The target was a bacterial YHS domain-containing protein.

Target sequence: MKYIIKLLVISSLIFSFNSFAKAPIYTGYFSSKAVSGYDTVAYFTQSKAVKGLKKFSFEYKGEDWYFSNSQHLALFKQEPEKYAPQYGGYCAYAVAKNDTASSDPTQWTIVNGKLYLNYNADIRQQWLKDKLNFIVKADQNWPHVLN

Starting minibinder sequence: SEELAEEIVKQLLAAFELAIRQNGGRELSSGQRKALHKQYLQQVKQNYPELGEDAIENIKDRAEEGARELREQRQ

Predicted structure:
């Protein structure tokens, strides 16, 4: 069966919103899922990027957080700041440079018990070369970089 | 259907690319992204009321992945 494809009306209305501060949790362009729906507890318990499920979800800081099982959901509810990524899930390299960028949930590192995400593999490698200094700079810029 | 979903994803990505171009090539702020999301998903629901929530979520996930890939290519 063929569908009649209707064109979306593209609008310039988004230009009027330049004055809004950036959201404290990065969710991407078309989603309300923090960390692209990945289970942030799994980075700590399983040392890998694991996609979460909608059935194990929790609203935190205005966005939806998904987990792969009920135990991880419970852990996050109990200590959300322990398991949430630093800088709202924005790229840690970008925040160190006083900017914001998206992150890739598969480009992650835990440093001193804290989760950091990076834009892509190349940016992660650059970040790793001097990560402690980048963390100091990003800690100084966050959350003011959201303005 | 899959054909409809793929076409809607293509239109969402075209809208994303146009929004970046209209923003001088700069990344959209969180407020701009949320406004774009609200506007386009509203139109999708109006134009294709037969789509269920699961189909719309699949379309959103595919558009999100496509937008990430486009941003990597432009870097």
């Amino acid at each position: 069966m063929k569908y009649i494809i209707k064109l979306l009306v593209i609008s310039s209305l988004i230009f009027s919103f330049n004055s809004f501060a950036k959201a404290p949790i990065y969710t991407g362009y078309f989603s309300s899922k923090a960390v692209s729906g990945y289970d942030t507890v799994a980075y700590f318990t399983q040392s890998k990027a694991v996609k979460g499920l909608k059935k194990f979800s929790f609203e935190y800081k205005g966005e939806d957080w998904y987990f792969s099982n009920s135990q991880h959901l419970a852990l996050f509810k109990q200590e959300p700041e322990k398991y949430a990524p630093q800088y709202g899930g924005y790229c840690a390299y970008a925040v160190a440079k006083n900017d914001t960028a998206s992150s890739d949930p598969t480009q992650w590192t835990i440093v001193n018990g804290k989760l950091y995400l990076n834009y892509n593999a190349d940016i992660r490698q650059q970040w790793l070369k001097d990560k402690l200094n980048f963390i100091v700079k990003a800690d100084q810029n966050w959350p003011h970089v959201l303005n | 259907s899959e054909e409809l979903a793929e076409e809607i994803v293509k239109q969402l990505l075209a809208a994303f690319e146009l929004a970046i171009r209209q923003n001088g090539g700069r990344e959209l702020s969180s407020g701009q992204r949320k406004a774009l999301h609200k506007q386009y998903l509203q139109q999708v629901k109006q134009n294709y009321p037969e789509l269920g929530e699961d189909a719309i979520e699949n379309i959103k996930d595919r558009a999100e992945e496509g937008a990430r890939e486009l941003r990597e290519q432009r870097q």

All structures and binding outcomes here were predicted by computer, and none was measured.

Round 1 made the replacements L4I and A67V in the binder, and at first pass they seemed neutral for predicted binding. In helix 1, L4 had rested against target Y3, whereas I4 found no lasting partner. In helix 3, the larger V67 kept alanine's contact with target Y29 and also reached F30. The loss and gain may have offset each other, and the starting design remained the incumbent, the best so far.

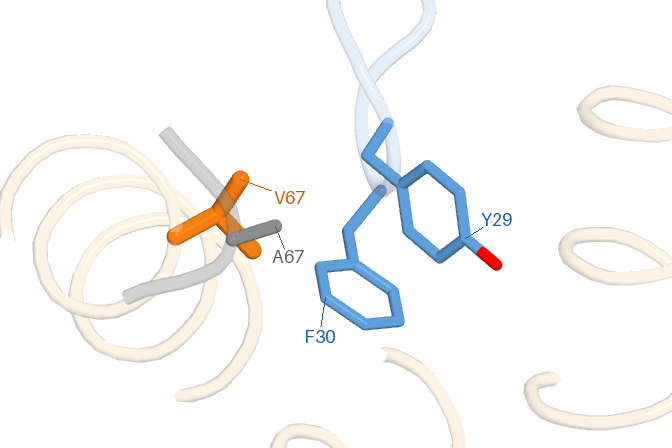
A67V beside target Y29 and F30, with the old side chain in gray, the new one in orange and target residues in blue. Each close-up shows one of several predicted models, with close polar atoms joined by dashes; the discussion ignores those that don't recur across predictions.

In round 2, the E64A variant fell far short of the incumbent in predicted binding. Binder E64, in helix 3, had lain against target G28 and Y29 and hydrogen-bonded to the backbone of Y29 and F30. Alanine's methyl group cannot make such bonds, and the variant could not be placed reliably on the target. This design probably depended on the glutamate as an anchor, and E64 stayed.

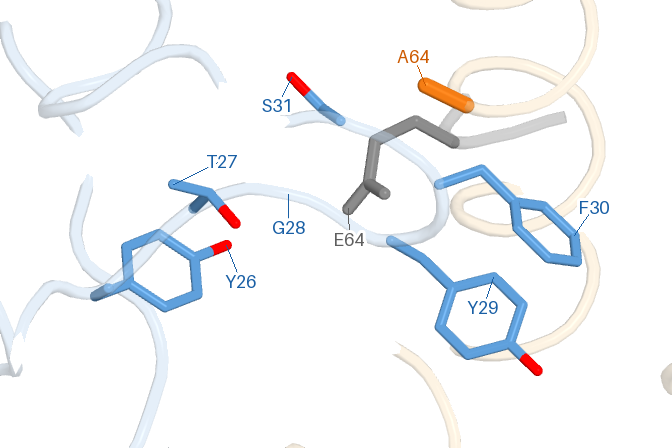
E64A and the target loop from Y26 to S31.

The predicted outcome of round 3, L18H with A63M, was a large loss. Binder L18 in helix 1 had touched target I10, and binder A63 in helix 3 had sat against target F30. No dependable bound arrangement emerged, and the pair was dropped. Histidine may have been too polar for its partner, or methionine too long for its space, but neither was tested alone.

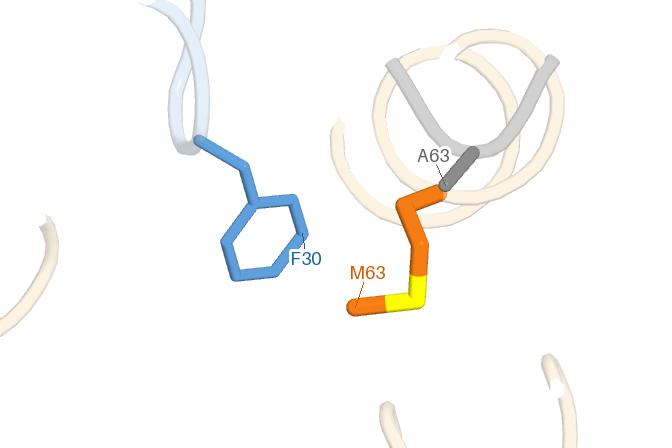
A63M next to target F30.

With R33Q in round 4, the modelled interaction benefited greatly. In helix 2, R33 had leaned on target Y26 and Y29 and hydrogen-bonded to the G28 backbone. Q33 stayed against Y29 and formed hydrogen bonds to target Y26 and S102, while binder E27 switched from target Y29 to S102. The shorter, neutral amide apparently fitted better among these polar groups. R33Q was carried forward in the new incumbent.

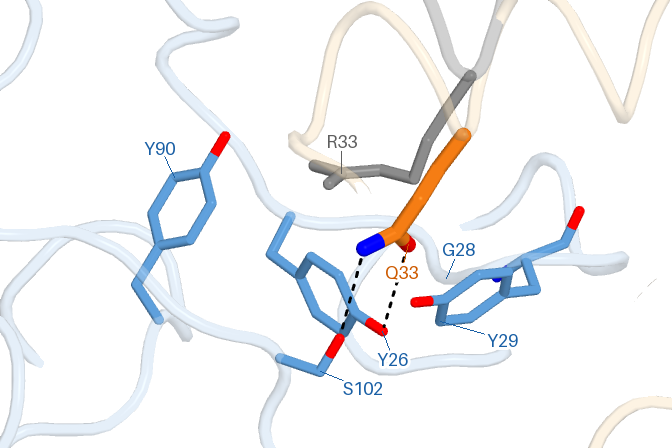
R33Q among target Y26, G28, Y29, Y90 and S102.

According to the predictions, F16I with Q39S severely compromised binding in round 5. In helix 1, I16 still touched target Y29 and F30, as phenylalanine had. In helix 2, the short S39 lost glutamine's contact with target S11, and elsewhere binder Q22 parted from target F15. Either isoleucine's branched shape or serine's limited reach could have been responsible, and neither was kept.

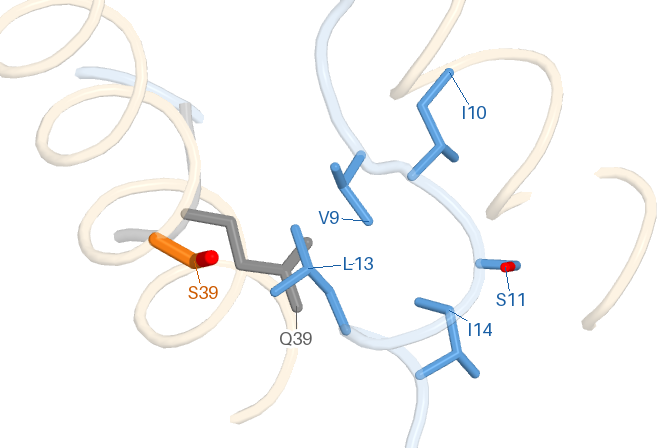
Q39S near target V9, I10, S11, L13 and I14.

A first look at Y40R, in round 6, suggested much weaker predicted binding. Y40 in helix 2 had pressed against target F30 and hydrogen-bonded to its backbone. Arginine instead bonded to the backbone of target V9 and touched I10. Exchanging an aromatic ring for a flexible, charged chain plausibly removed support from F30, so the incumbent kept its tyrosine.

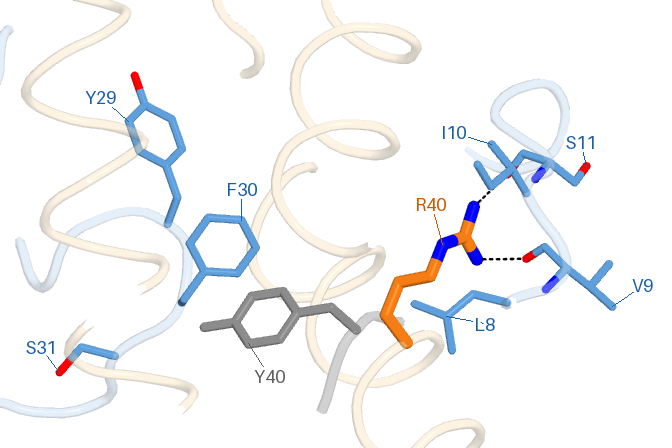
Y40R with target L8 to S11 and Y29 to S31.

The E64I variant of round 7 underperformed the incumbent by a wide margin in computed binding. Here binder E64 had contacted target G28 and S31 and hydrogen-bonded to the backbone from Y29 to S31. With isoleucine, the binder's placement became uncertain. A hydrocarbon side chain, even one larger than alanine, apparently could not compensate for those bonds, and it was set aside.

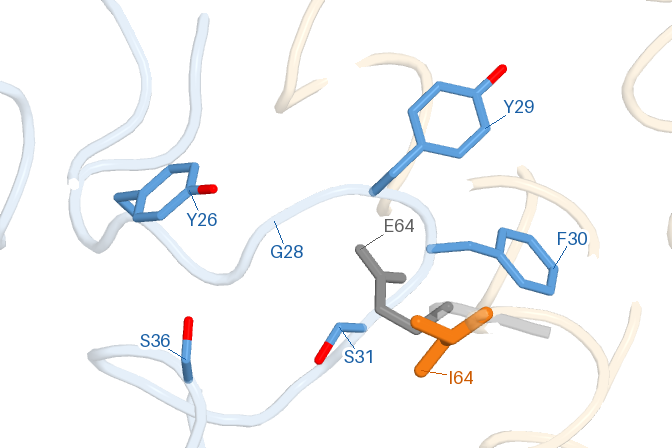
E64I beside target Y26, G28 to S31, and S36.

For H37F with N47L, in round 8, the result was a steep drop in predicted engagement. Both sites lay in helix 2, where H37 had touched target F30 and bonded to its backbone, and N47 had met target K6. The variant gave no trustworthy complex and was discarded. Phenylalanine lacks histidine's hydrogen-bonding nitrogens, which offered one explanation, although N47L may also have contributed.

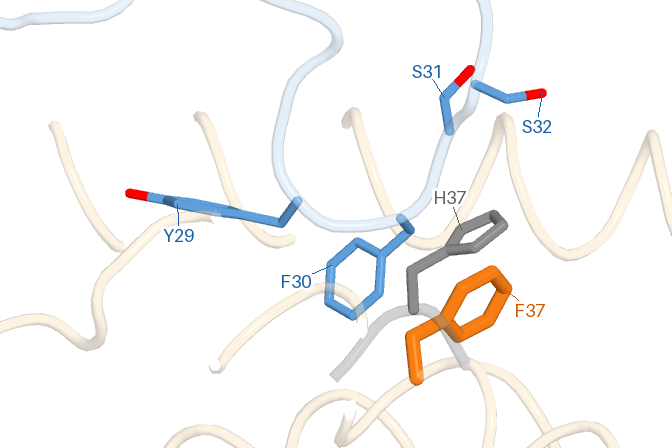
H37F facing target Y29, F30, S31 and S32.

Round 9 tried A63W, and the modelled interaction suffered badly. Tryptophan still contacted target F30, as alanine had, but the binder shifted on the target. Binder L12 lost target F30, binder Q22 lost target F15, and binder Q33 moved onto F30. The bulky ring probably could not fit without displacing its neighbours, a reading consistent with the earlier variant containing A63M. A63 was retained.

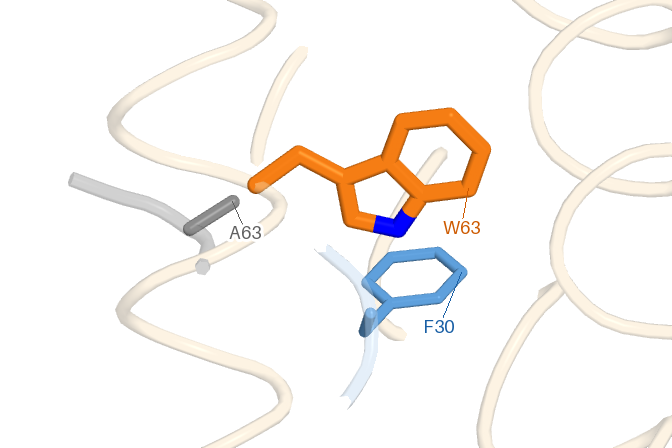
A63W alongside target F30.

In round 10, E64A, now alongside Q33, appeared to compromise predicted binding. Alanine only grazed target Y29, F30 and S31, whose backbone the glutamate had bonded. Binder R68 also lost its salt bridge to target D104. Fresh contacts, including binder L36 with target F30, may explain why the setback was milder than in round 2, but the incumbent stood.

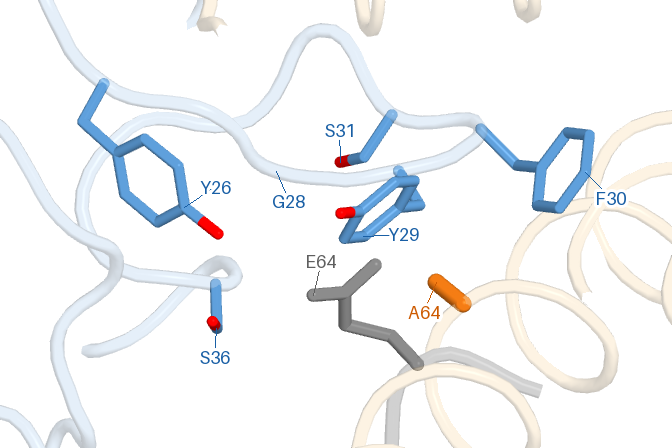
E64A with target Y29, F30, S31 and their neighbours.

On inspection, R71Q seemed to hurt predicted binding in round 11. Near the end of helix 3, R71 had reached target S102 and Y119 and hydrogen-bonded to the S103 backbone. Glutamine gave up these contacts and settled against target Y29. Losing the hold around S102 was a likely cause, and the replacement was not adopted.

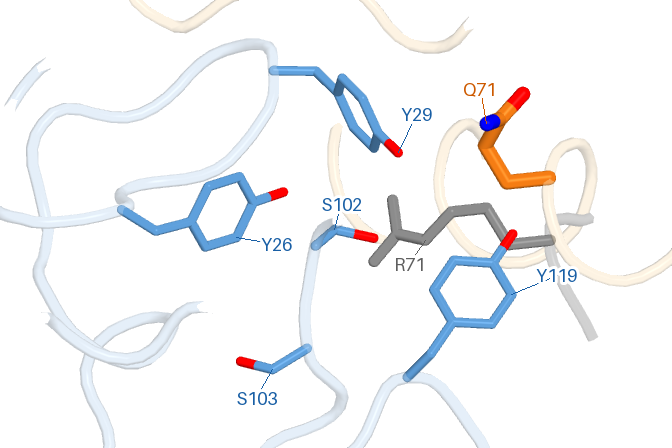
R71Q among target Y26, Y29, S102, S103 and Y119.

Round 12 paired A63W with R71L, and this variant's predicted binding trailed far behind the incumbent's. No reliable structure showed what became of binder position 63's contact with target F30, or position 71's contacts with target S102, S103 and Y119. Since A63W alone had already been very damaging, the result said little about leucine. Both replacements were dropped.

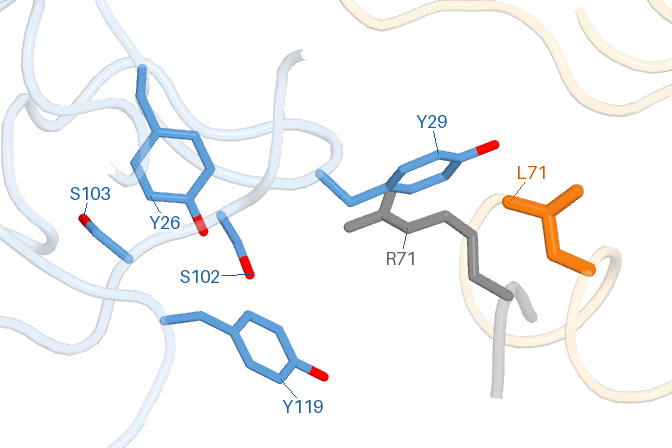
R71L near target Y26, Y29, S102, S103 and Y119.

The outcome of F16M with K60F, in round 13, was an improvement in predicted engagement. Flexible M16 preserved the contacts of F16 with target Y29 and F30. In helix 3, K60 had hydrogen-bonded to target S32, whereas F60 lay against target F30. Meanwhile, binder E64 lost its contacts with target G28 and S31. A better nonpolar enclosure of F30 may have produced the gain, though the credit could not be divided. Both replacements entered the incumbent.

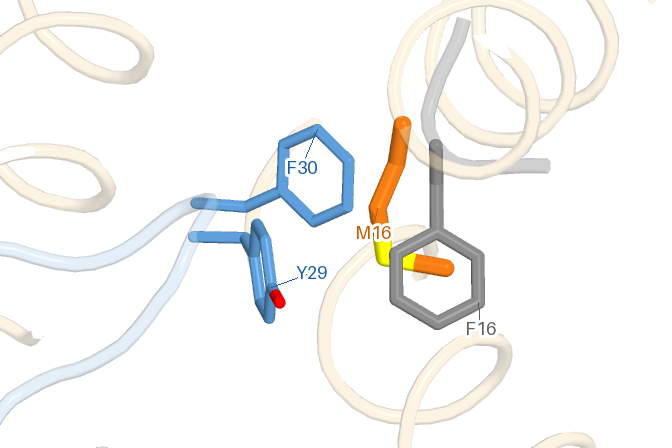
F16M against target Y29 and F30.

With Q33L and Y48D in round 14, the computed interaction suffered heavily. Binder L33 still touched target Y29 but lost glutamine's hydrogen bond to Y26 and its packing against Y26 and G28. In a binder loop, Y48 had only brushed target I4, I5 and K6, and aspartate made no persistent contact. The missing amide at position 33 seemed the likelier cause, although it was not isolated. The incumbent was unchanged.

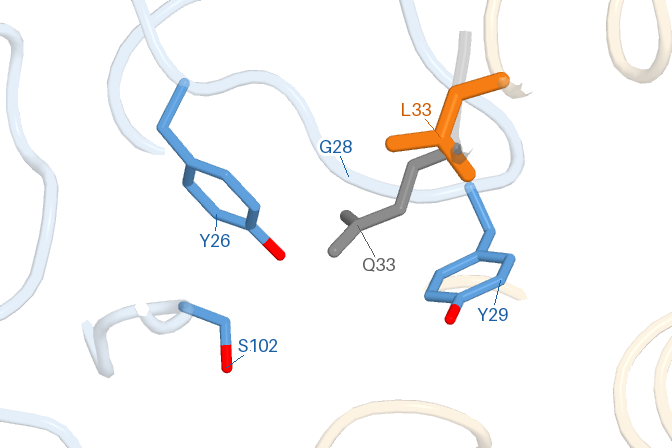
Q33L beside target Y26, G28, Y29 and S102.

By the predictions, L36I appeared neutral in round 15. In the incumbent, L36 in helix 2 had no consistent target partner, while isoleucine reached target I10, I14 and Y29. However, binder Y40 lost its contact with target F30, perhaps cancelling the benefit. Added contacts did not by themselves make a better design, and L36 stayed.

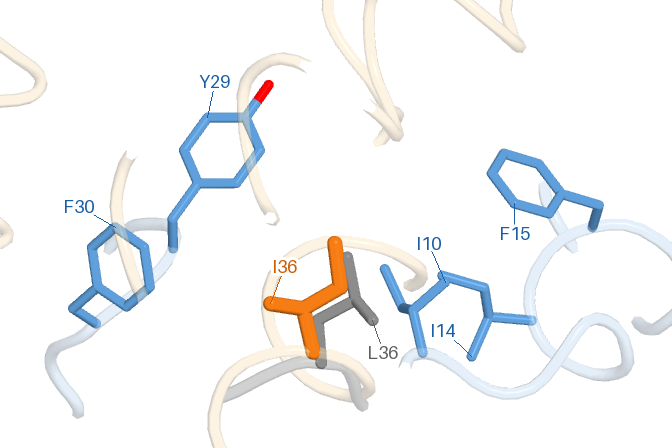
L36I among target I10, I14, F15, Y29 and F30.

A quick reading of round 16 found that Q43A left predicted binding about the same. Q43 in helix 2 had rested on target L8, and alanine only skimmed L8 and I10, with no changes elsewhere. The contact between a polar glutamine and a nonpolar leucine had presumably contributed little. The incumbent kept Q43.

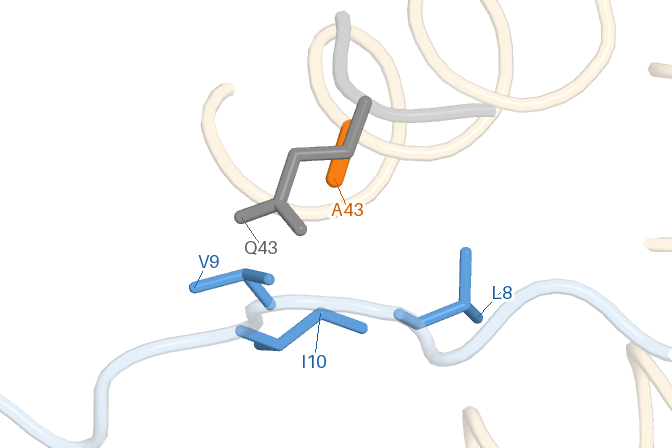
Q43A next to target L8, V9 and I10.

Round 17 returned to E64A, now alongside M16 and F60, and the variant outperformed the incumbent in predicted binding. By then binder E64 was bonded only to the backbone of target F30, and alanine exchanged that bond for direct packing against F30. Binder Q11 also gained a hydrogen bond to the target L8 backbone. The glutamate probably had less to offer in its remodelled surroundings, so a small nonpolar residue could now serve better. A replacement that had twice been costly was carried forward.

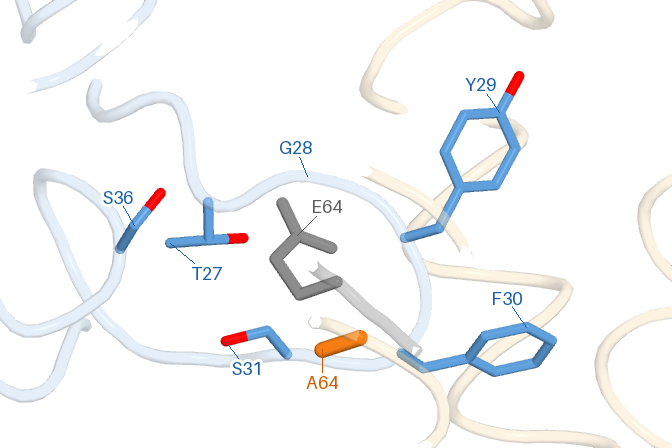
E64A beside target T27 to S31 and S36.

In round 18, R71E with E72Q brought a gain in predicted engagement. Binder R71 had lain against target S102 and Y119, and E71 formed a hydrogen bond to S102, maintaining a link that Q71 had lost. Binder E72 had sat close to the similarly negative target D104, which neutral Q72 touched only lightly. The new bond, relief of charge repulsion, or both could have accounted for the gain, and the pair was kept.

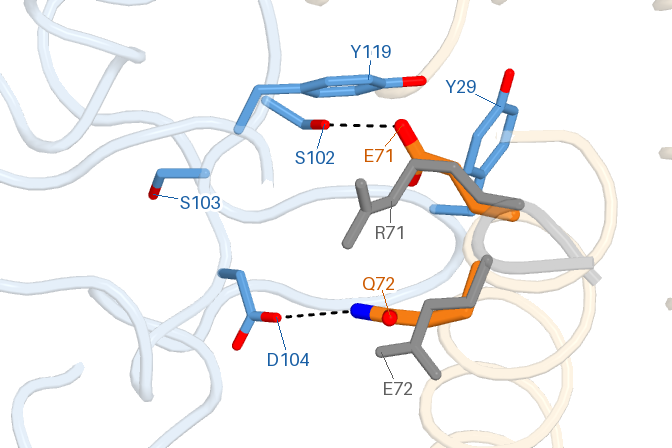
R71E and E72Q with target Y29, S102, S103, D104 and Y119.

The best design overall carried F16M, R33Q, K60F, E64A, R71E and E72Q. Its predicted binding was far better than that of the starting design, and its interface was modelled with confidence.

Final minibinder sequence: SEELAEEIVKQLLAAMELAIRQNGGRELSSGQQKALHKQYLQQVKQNYPELGEDAIENIFDRAAEGARELEQQRQ

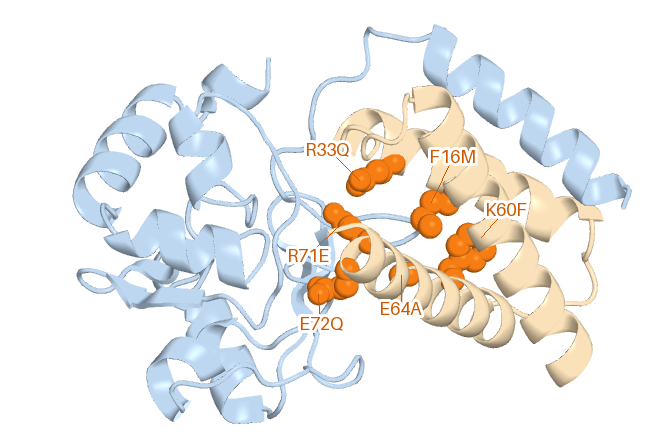
The whole final complex, with the target in pale blue, the binder in pale orange and side chains that differ from the start as orange spheres.

Taken together, the predictions favored a binder that enclosed target Y29 and F30 with nonpolar side chains of suitable size. Binder L12, M16, L36 and F60 supplied the larger ones, while A63, A64 and A67 supplied the small ones. Alanine at 64 was favored only once M16 and F60 were present; before that, glutamate, which bonded to the target backbone, was preferred.

Around this core, the predictions favored polar partners, most clearly binder Q33 for target Y26. The best design also retained binder H37 against target F30 and S31 and an aromatic residue at binder position 40, and it placed E71 and a neutral Q72 opposite target S102 and D104. Binder positions 4, 36, 43 and 67 tolerated the modest changes tried. The predictions argued against bulk at binder position 63, arginine at 40 and giving up the contact between position 71 and target S102. More tentatively, since the evidence came from paired replacements, they disfavored nonpolar side chains at binder positions 33 and 37 and a negative charge beside target D104.